Interviewer: The target is the growth inhibitor PemK from Hyphomicrobiales, and the binder is a 72-residue minibinder.

Target sequence: MERGRIYLMAERGDYTGKPRPVVVMQNPNVQLESVIVVPLTSYDADGSPIRVEIEPTLENGLQKRSFAMCDKITTLPKAKLGISIGTMDIGRLSEIKQVIVDLVDEGEALDETA

Starting design: SKMTLEEVITYGLYRFANEIGDDDDEPDPKSAAINISAVEEFVAEYGDNLDDYSNEELVQILMGLAYKYLAQ

Computed backbone of the complex, before any changes:
Amino acid sequence: MERGRIYLMAERGDYTGKPRPVVVMQNPNVQLESVIVVPLTSYDADGSPIRVEIEPTLENGLQKRSFAMCDKITTLPKAKLGISIGTMDIGRLSEIKQVIVDLVDEGEALDETA
Amino acid sequence: SKMTLEEVITYGLYRFANEIGDDDDEPDPKSAAINISAVEEFVAEYGDNLDDYSNEELVQILMGLAYKYLAQ
Repeated sequence: MERGRIYLMAERGDYTGKPRPVVVMQNPNVQLESVIVVPLTSYDADGSPIRVEIEPTLENGLQKRSFAMCDKITTLPKAKLGISIGTMDIGRLSEIKQVIVDLVDEGEALDETA
Repeated sequence: SKMTLEEVITYGLYRFANEIGDDDDEPDPKSAAINISAVEEFVAEYGDNLDDYSNEELVQILMGLAYKYLAQ
């Protein structure tokens, strides 16, 4: 599992819903049986600061404009990841990381924050 | 490389949902029934002979089954 790789996951554990793309956020140097992921949605939350917009590209394999659900970062067993559809660019990964940091950091005024 | 049965099903349902414009992350009973019916028929008819088809042929077959059940 490489960081930034996008996989499809059956969210309900069966075939009743739309399979959901998830992006691997875990550091590739950390080898665990689980993987840290952020799910993507095509639902447009209209400028939400906790959603990172990702345009579909040949490299990322997304078929619609998508949004990283940074507040729903989670872990999955590696065996639960399905097919890989592509890889997210490092710029979008960096934005997702920053939003997650902002969500869990109590907002001590760090020099790098806006 | 050759997709497994589960990979074909997952990717085919993903493409089907995107094609019909389903942006809702919560399944409804009709959508769930379409998916289940398509998958059950796909597995019954093609599950033992996946190697007779390319990955894209299998995906298109599954999507065609989903469209069949959508039309009902």

How does the design sit?

Designer: Its first helix lies across target Leu8, Pro19, Pro21, Ile83 and Ile85. An acidic loop follows, meeting target Lys18, Arg20, Ser42 and Lys64, and the second helix touches target Tyr15 and Thr16. All structures and binding effects here are computed and would need confirming by experiment.

Interviewer: L13R, in the first helix, would impair recognition of the target. True?

Designer: Not true; predicted recognition improves. Leucine rests against target Tyr15 and Pro19. Arginine keeps that packing, adds hydrogen bonds to the backbone of target Tyr15 and Gly17, and forms a salt bridge with target Glu11. A long side chain with a polar tip seems to suit this loop. The variant becomes the current lead.

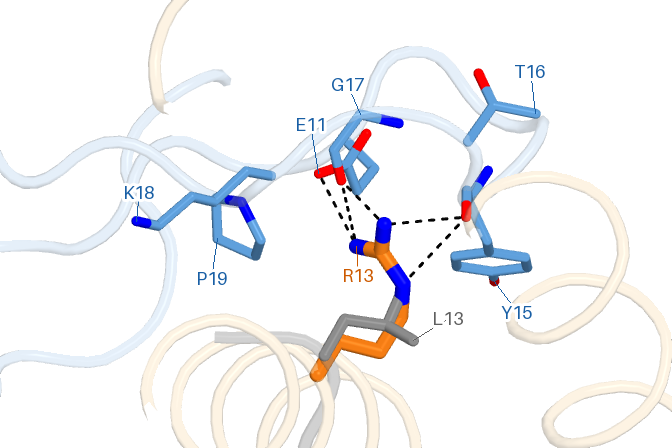
L13R near target Glu11, Tyr15, Gly17 and Pro19, with the old side chain gray, the new one orange and target residues blue. These views use one predicted model apiece and draw its polar contacts as dashes; a bond that most other predictions lack is treated as absent in the text.

Interviewer: Would ordering E7D, earlier in that helix, give me a better binder than I have now?

Designer: Yes, a better predicted binder, so we keep it. Both acids touch target Ile83. Binder Asp24 gains packing against target Lys18, while binder Arg13 loses its salt bridge. These contacts don't clearly explain the gain.

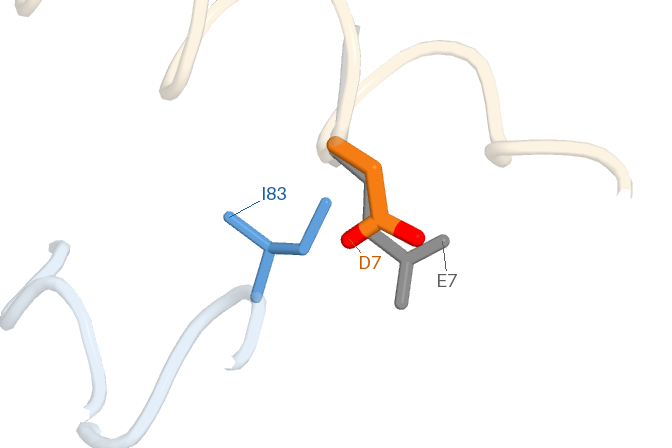
E7D beside target Ile83.

Interviewer: Does E6M+D7L+D25Q+V39I compromise binding relative to the current lead?

Designer: Yes, severely, according to the prediction, which can no longer place the binder reliably. In the lead, binder Glu6 hydrogen-bonds to target Tyr15, Asp7 touches target Ile83, Asp25 pairs with target Arg20, and Val39 meets target Tyr15. Three acids disappear together, but no single substitution can be blamed.

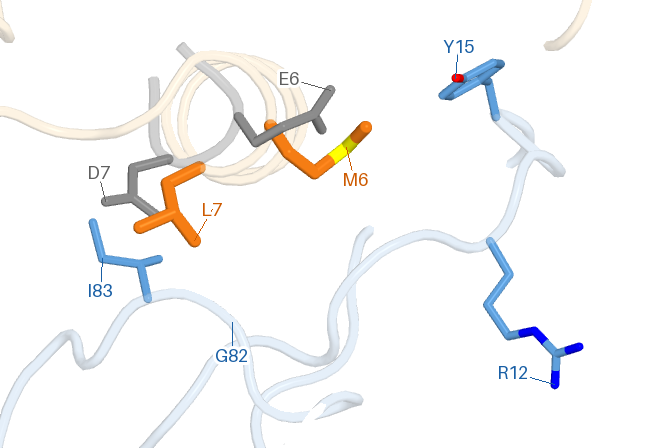
D7L and E6M near target Arg12, Tyr15 and Ile83.

Interviewer: Y11Q, in the first helix, would impair recognition. True?

Designer: True, predicted recognition suffers badly. The tyrosine ring lies against target Ile85, whereas glutamine only grazes target Leu8, Ile83 and Ile85. A flexible polar side chain is probably a poor cover for this hydrophobic patch.

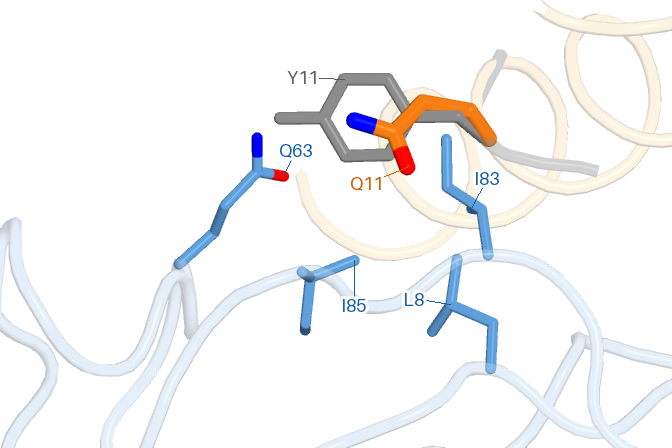
Y11Q near target Leu8, Ile83 and Ile85.

Interviewer: Would A17D, toward that helix's end, give me a better binder?

Designer: No, a far worse one is expected. Alanine fits against target Lys18, but aspartate hardly reaches it despite their opposite charges. Binder Asn18 and Asp24 lose their side-chain bonds to that lysine, though binder Asp22 gains a salt bridge. The extra acid may disturb the arrangement around it.

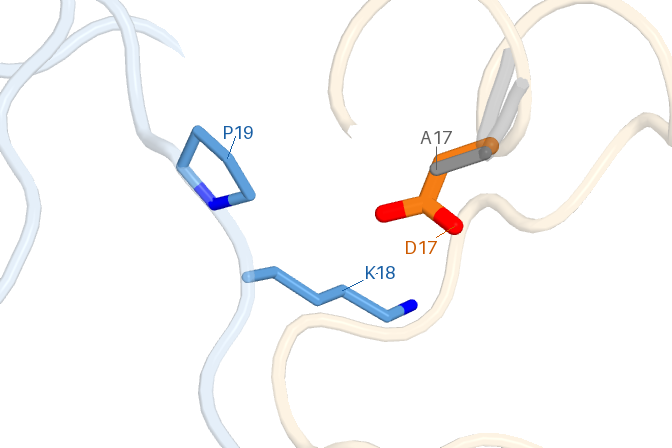
A17D beside target Lys18 and Pro19.

Interviewer: Does Y14W, midway along the first helix, compromise binding?

Designer: No, it roughly matches the lead in the prediction. Both rings contact target Leu8, Pro19, Pro21, Gln63 and Ile85. Tryptophan adds target Leu62 but gives up target Lys18 and a hydrogen bond to the target Gln63 backbone. The trade looks even, and tyrosine stays.

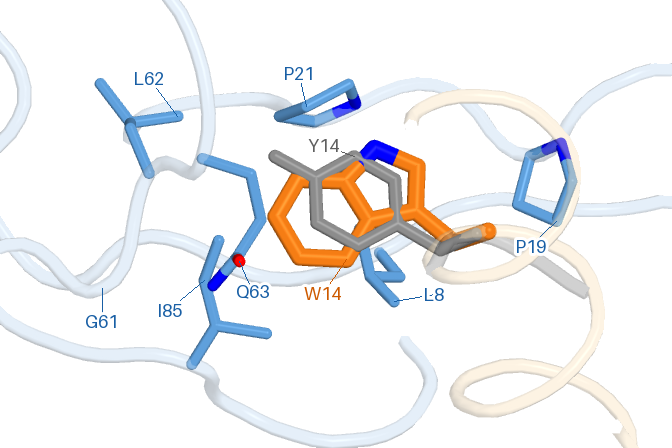
Y14W among target Leu8, Pro19, Pro21, Leu62, Gln63 and Ile85.

Interviewer: N18F, just before the acidic loop, would impair recognition. True?

Designer: True, the predicted loss is large. Asparagine hydrogen-bonds to target Lys18, which a phenyl ring cannot do. Phenylalanine finds packing against target Pro21, Ser42 and Lys64, but binder Asp24 also loses its salt bridge to target Lys18. Added bulk apparently cannot replace this polar network.

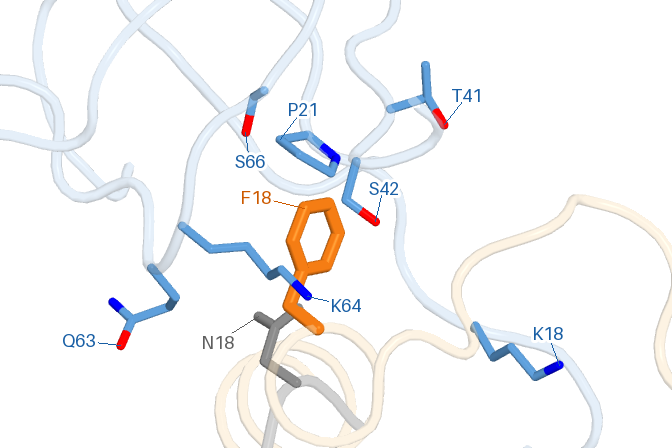
N18F near target Lys18, Pro21, Ser42 and Lys64.

Interviewer: Would R13S, in the first helix, give me a better binder?

Designer: No, a much worse predicted binder. Serine still touches target Pro19 but loses arginine's packing with target Tyr15 and its hydrogen bond to the target Gly17 backbone. Binder Glu6 also lets go of target Tyr15. Serine is probably too short to span this loop.

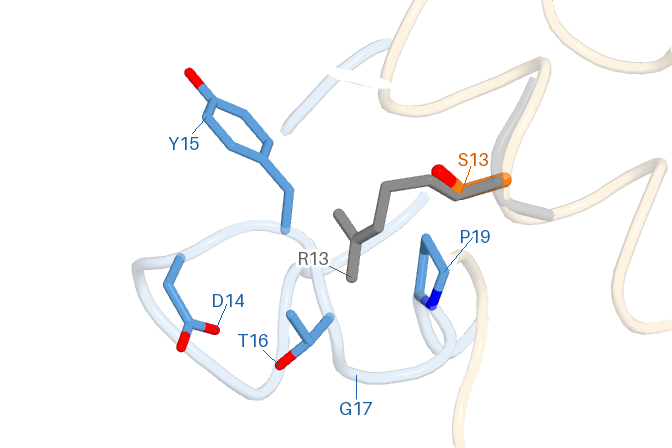
R13S near target Tyr15, Gly17 and Pro19.

Interviewer: Does M3F+R15H+N18F+I36V compromise binding?

Designer: Yes, modelled binding falls sharply. Binder Phe3 and His15 keep their predecessors' contacts with target Ile83 and Gln63, respectively, and Val36 settles against target Thr16. Binder Phe18 again forfeits the hydrogen bond to target Lys18. N18F is very damaging alone, so it could account for this, leaving the others' effects unknown.

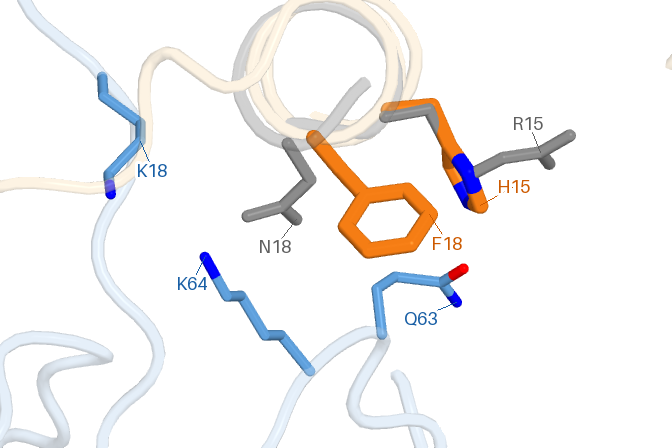
N18F and R15H near target Lys18, Gln63 and Lys64.

Interviewer: E6R+D7N+I9L+R13V, all in the first helix, would impair recognition. True?

Designer: True, predicted recognition declines. Binder Asn7 and Leu9 preserve the contacts with target Ile83 and Tyr15. However, Arg6 lacks glutamate's hydrogen bond to target Tyr15, and Val13 retains only target Pro19. A looser hold on that loop is plausible, though the substitutions can't be separated.

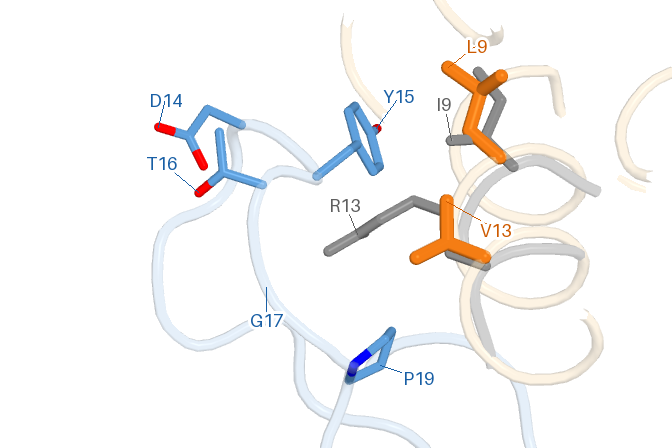
R13V and I9L near target Tyr15, Gly17 and Pro19.

Interviewer: Would V39Y, in the second helix, give me a better binder?

Designer: No, it is predicted to be worse. Both side chains touch target Tyr15, and binder Ile36 now joins in, but binder Glu6 loses its hydrogen bond there. The larger ring may crowd the residues surrounding the target's tyrosine.

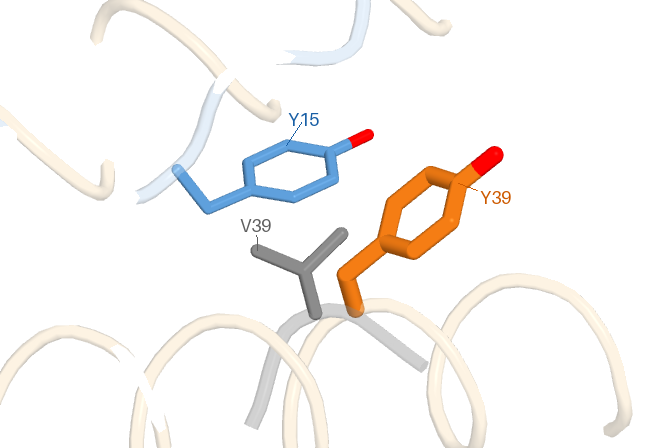
V39Y beside target Tyr15.

Interviewer: Does I9L+Y14W+A17M+S37K compromise binding?

Designer: No, it is a predicted improvement and becomes the current lead. Binder Leu9 stays against target Tyr15, Trp14 reaches target Leu62, and Met17 extends alanine's contact with target Lys18 to target Gly17. Position 37, in the second helix, has no lasting target contact either way. Fuller packing may help, but Y14W alone is neutral and the others aren't isolated, so all four carry forward with shared credit.

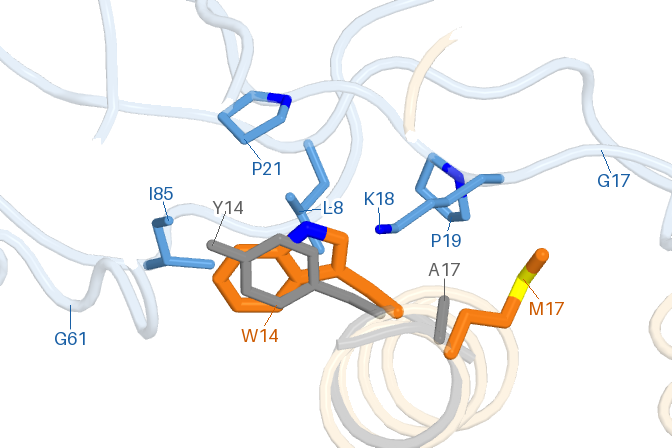
Y14W and A17M near target Leu8, Gly17, Lys18, Pro19 and Pro21.

Interviewer: D22N, in the acidic loop, would impair recognition. True?

Designer: Not true; predicted recognition stays about steady. Both residues hydrogen-bond to target Lys18 through their own backbone, so the charge seems dispensable here. Binder Asp23 gains a salt bridge while Asp24 loses hydrogen bonds. Aspartate stays.

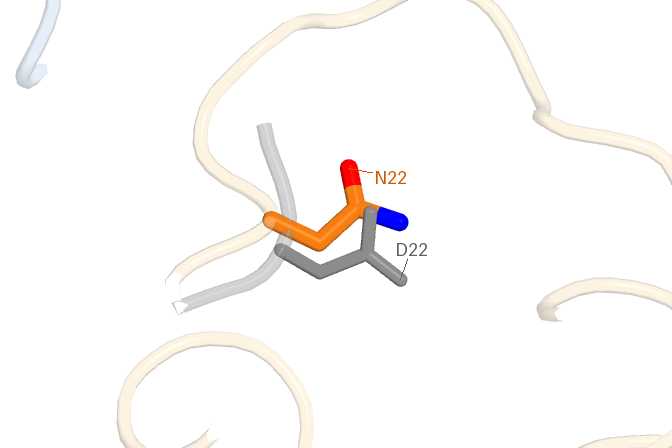
D22N, with no target residue close enough to be drawn.

Interviewer: Would W14L, in the first helix, give me a better binder?

Designer: No, a worse one in the model. Leucine touches target Leu8, Lys18 and Pro19 but loses tryptophan's contacts with target Pro21, Leu62, Gln63 and Ile85. It has the hydrophobic character, but apparently lacks the breadth of either aromatic ring.

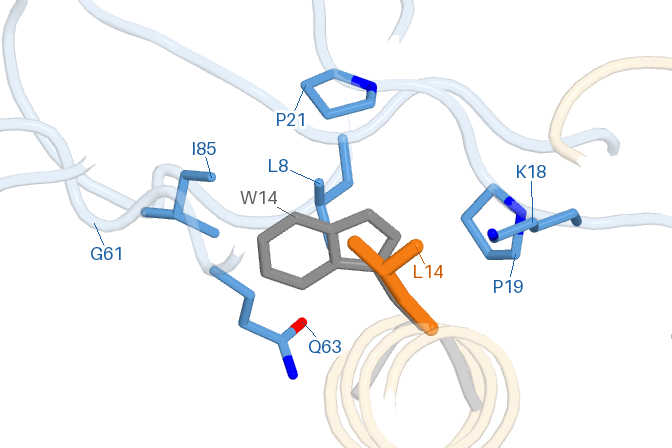
W14L among target Leu8, Lys18, Pro19, Pro21 and Ile85.

Interviewer: Does Y11E, in the same helix, compromise binding?

Designer: Yes, predicted binding drops steeply. Tyrosine covers target Ile83 and Ile85, while glutamate merely brushes Ile83. Together with the glutamine variant, this suggests that the patch wants a broad, largely nonpolar partner.

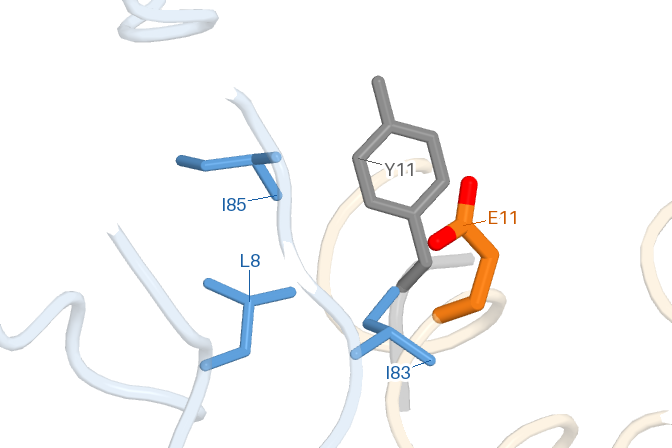
Y11E near target Leu8, Ile83 and Ile85.

Interviewer: D25K, in the acidic loop, would impair recognition. True?

Designer: Not true; recognition is predicted to improve, making this the current lead. Aspartate's salt bridge to target Arg20 goes, and lysine lies against target Tyr43 instead. Binder Trp14 and Asp22 also gain packing with target Lys18. Lysine's long hydrocarbon stretch may suit the aromatic ring, and it might ease repulsion among the loop's acids.

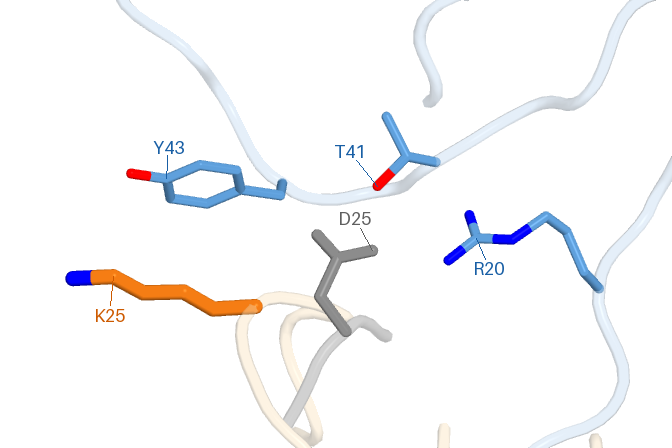
D25K near target Arg20, Thr41 and Tyr43.

Interviewer: Would W14N, in the first helix, give me a better binder?

Designer: No, the prediction is far worse. Asparagine hydrogen-bonds to the target Pro19 backbone, but of tryptophan's broad packing it keeps only target Leu8 and Pro19. The binder shifts, and its Asp22 and Asp24 lose their salt bridges to target Lys18. A large ring here probably helps seat the whole interface.

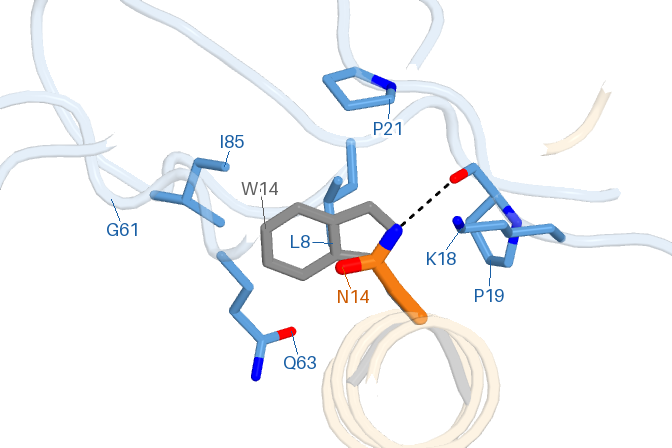
W14N among target Leu8, Lys18, Pro19, Pro21 and Ile85.

Interviewer: Does R13K+D22G+D23P+D24G compromise binding?

Designer: Yes, heavily, by the prediction. Binder Lys13 makes much the same contacts as arginine. In the loop, Gly22 and Gly24 keep some backbone bonds but cannot form salt bridges to target Lys18, and Pro23 loses the backbone bond to target Tyr43. I suspect the loop, which glycines could also make floppier, but this variant doesn't isolate it.

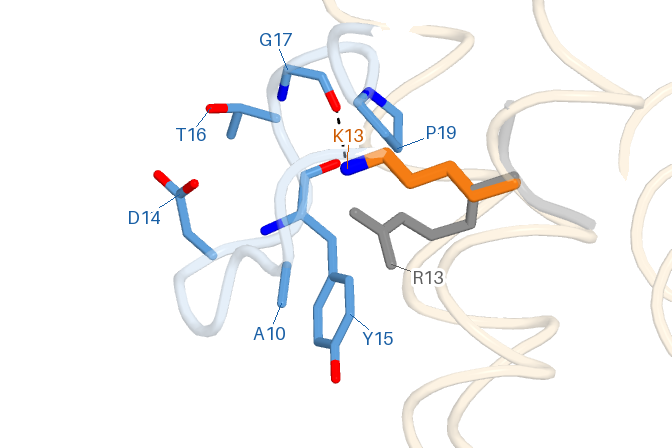
R13K near target Tyr15, Gly17 and Pro19.

Interviewer: R13Y+W14L+G21D+A32H would impair recognition. True?

Designer: True, predicted recognition is far poorer, and no trustworthy binding arrangement emerges. In the lead, binder Arg13 holds the target Tyr15 loop, Trp14 covers the patch around target Pro19, Gly21 skims target Lys64, and Ala32 meets target Thr16. W14L is unfavorable alone, but the others' shares are unknown.

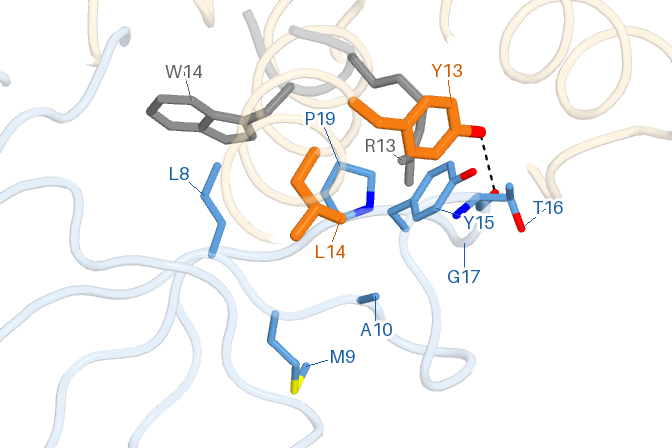
W14L and R13Y near target Leu8, Tyr15, Gly17 and Pro19.

Interviewer: Which design comes out best overall?

Designer: The one carrying E7D+I9L+L13R+Y14W+A17M+D25K+S37K. It is predicted to bind far better than the start, with a confidently modelled interface.

Final design: SKMTLEDVLTYGRWRFMNEIGDDDKEPDPKSAAINIKAVEEFVAEYGDNLDDYSNEELVQILMGLAYKYLAQ

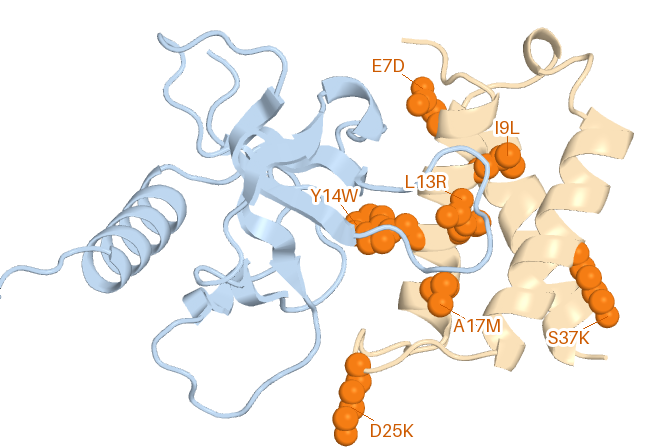
The whole final complex, with the target pale blue, the binder pale orange and side chains that differ from the start as orange spheres.

Interviewer: What does this target want from a binder?

Designer: The predictions favor a first helix with two aromatic anchors: tyrosine at binder position 11 against target Leu8 and Ile85, and tryptophan or tyrosine at 14 over target Pro19 and Pro21. Binder position 13 does best with arginine, long enough to lie along target Tyr15 and bond to that loop's backbone.

Around target Lys18, they favor a polar network from binder Asn18 and the loop carrying Asp22 and Asp24, with nonpolar alanine or methionine at 17. At the edges, they prefer aspartate to glutamate at binder position 7, and lysine to aspartate at 25, beside target Tyr43.

They argue against glutamine or glutamate at binder position 11, serine at 13, smaller side chains at 14, aspartate at 17, and bulky rings at 18 or 39. Stripping several acids from the loop at once also looks risky, although that evidence comes from a combined variant.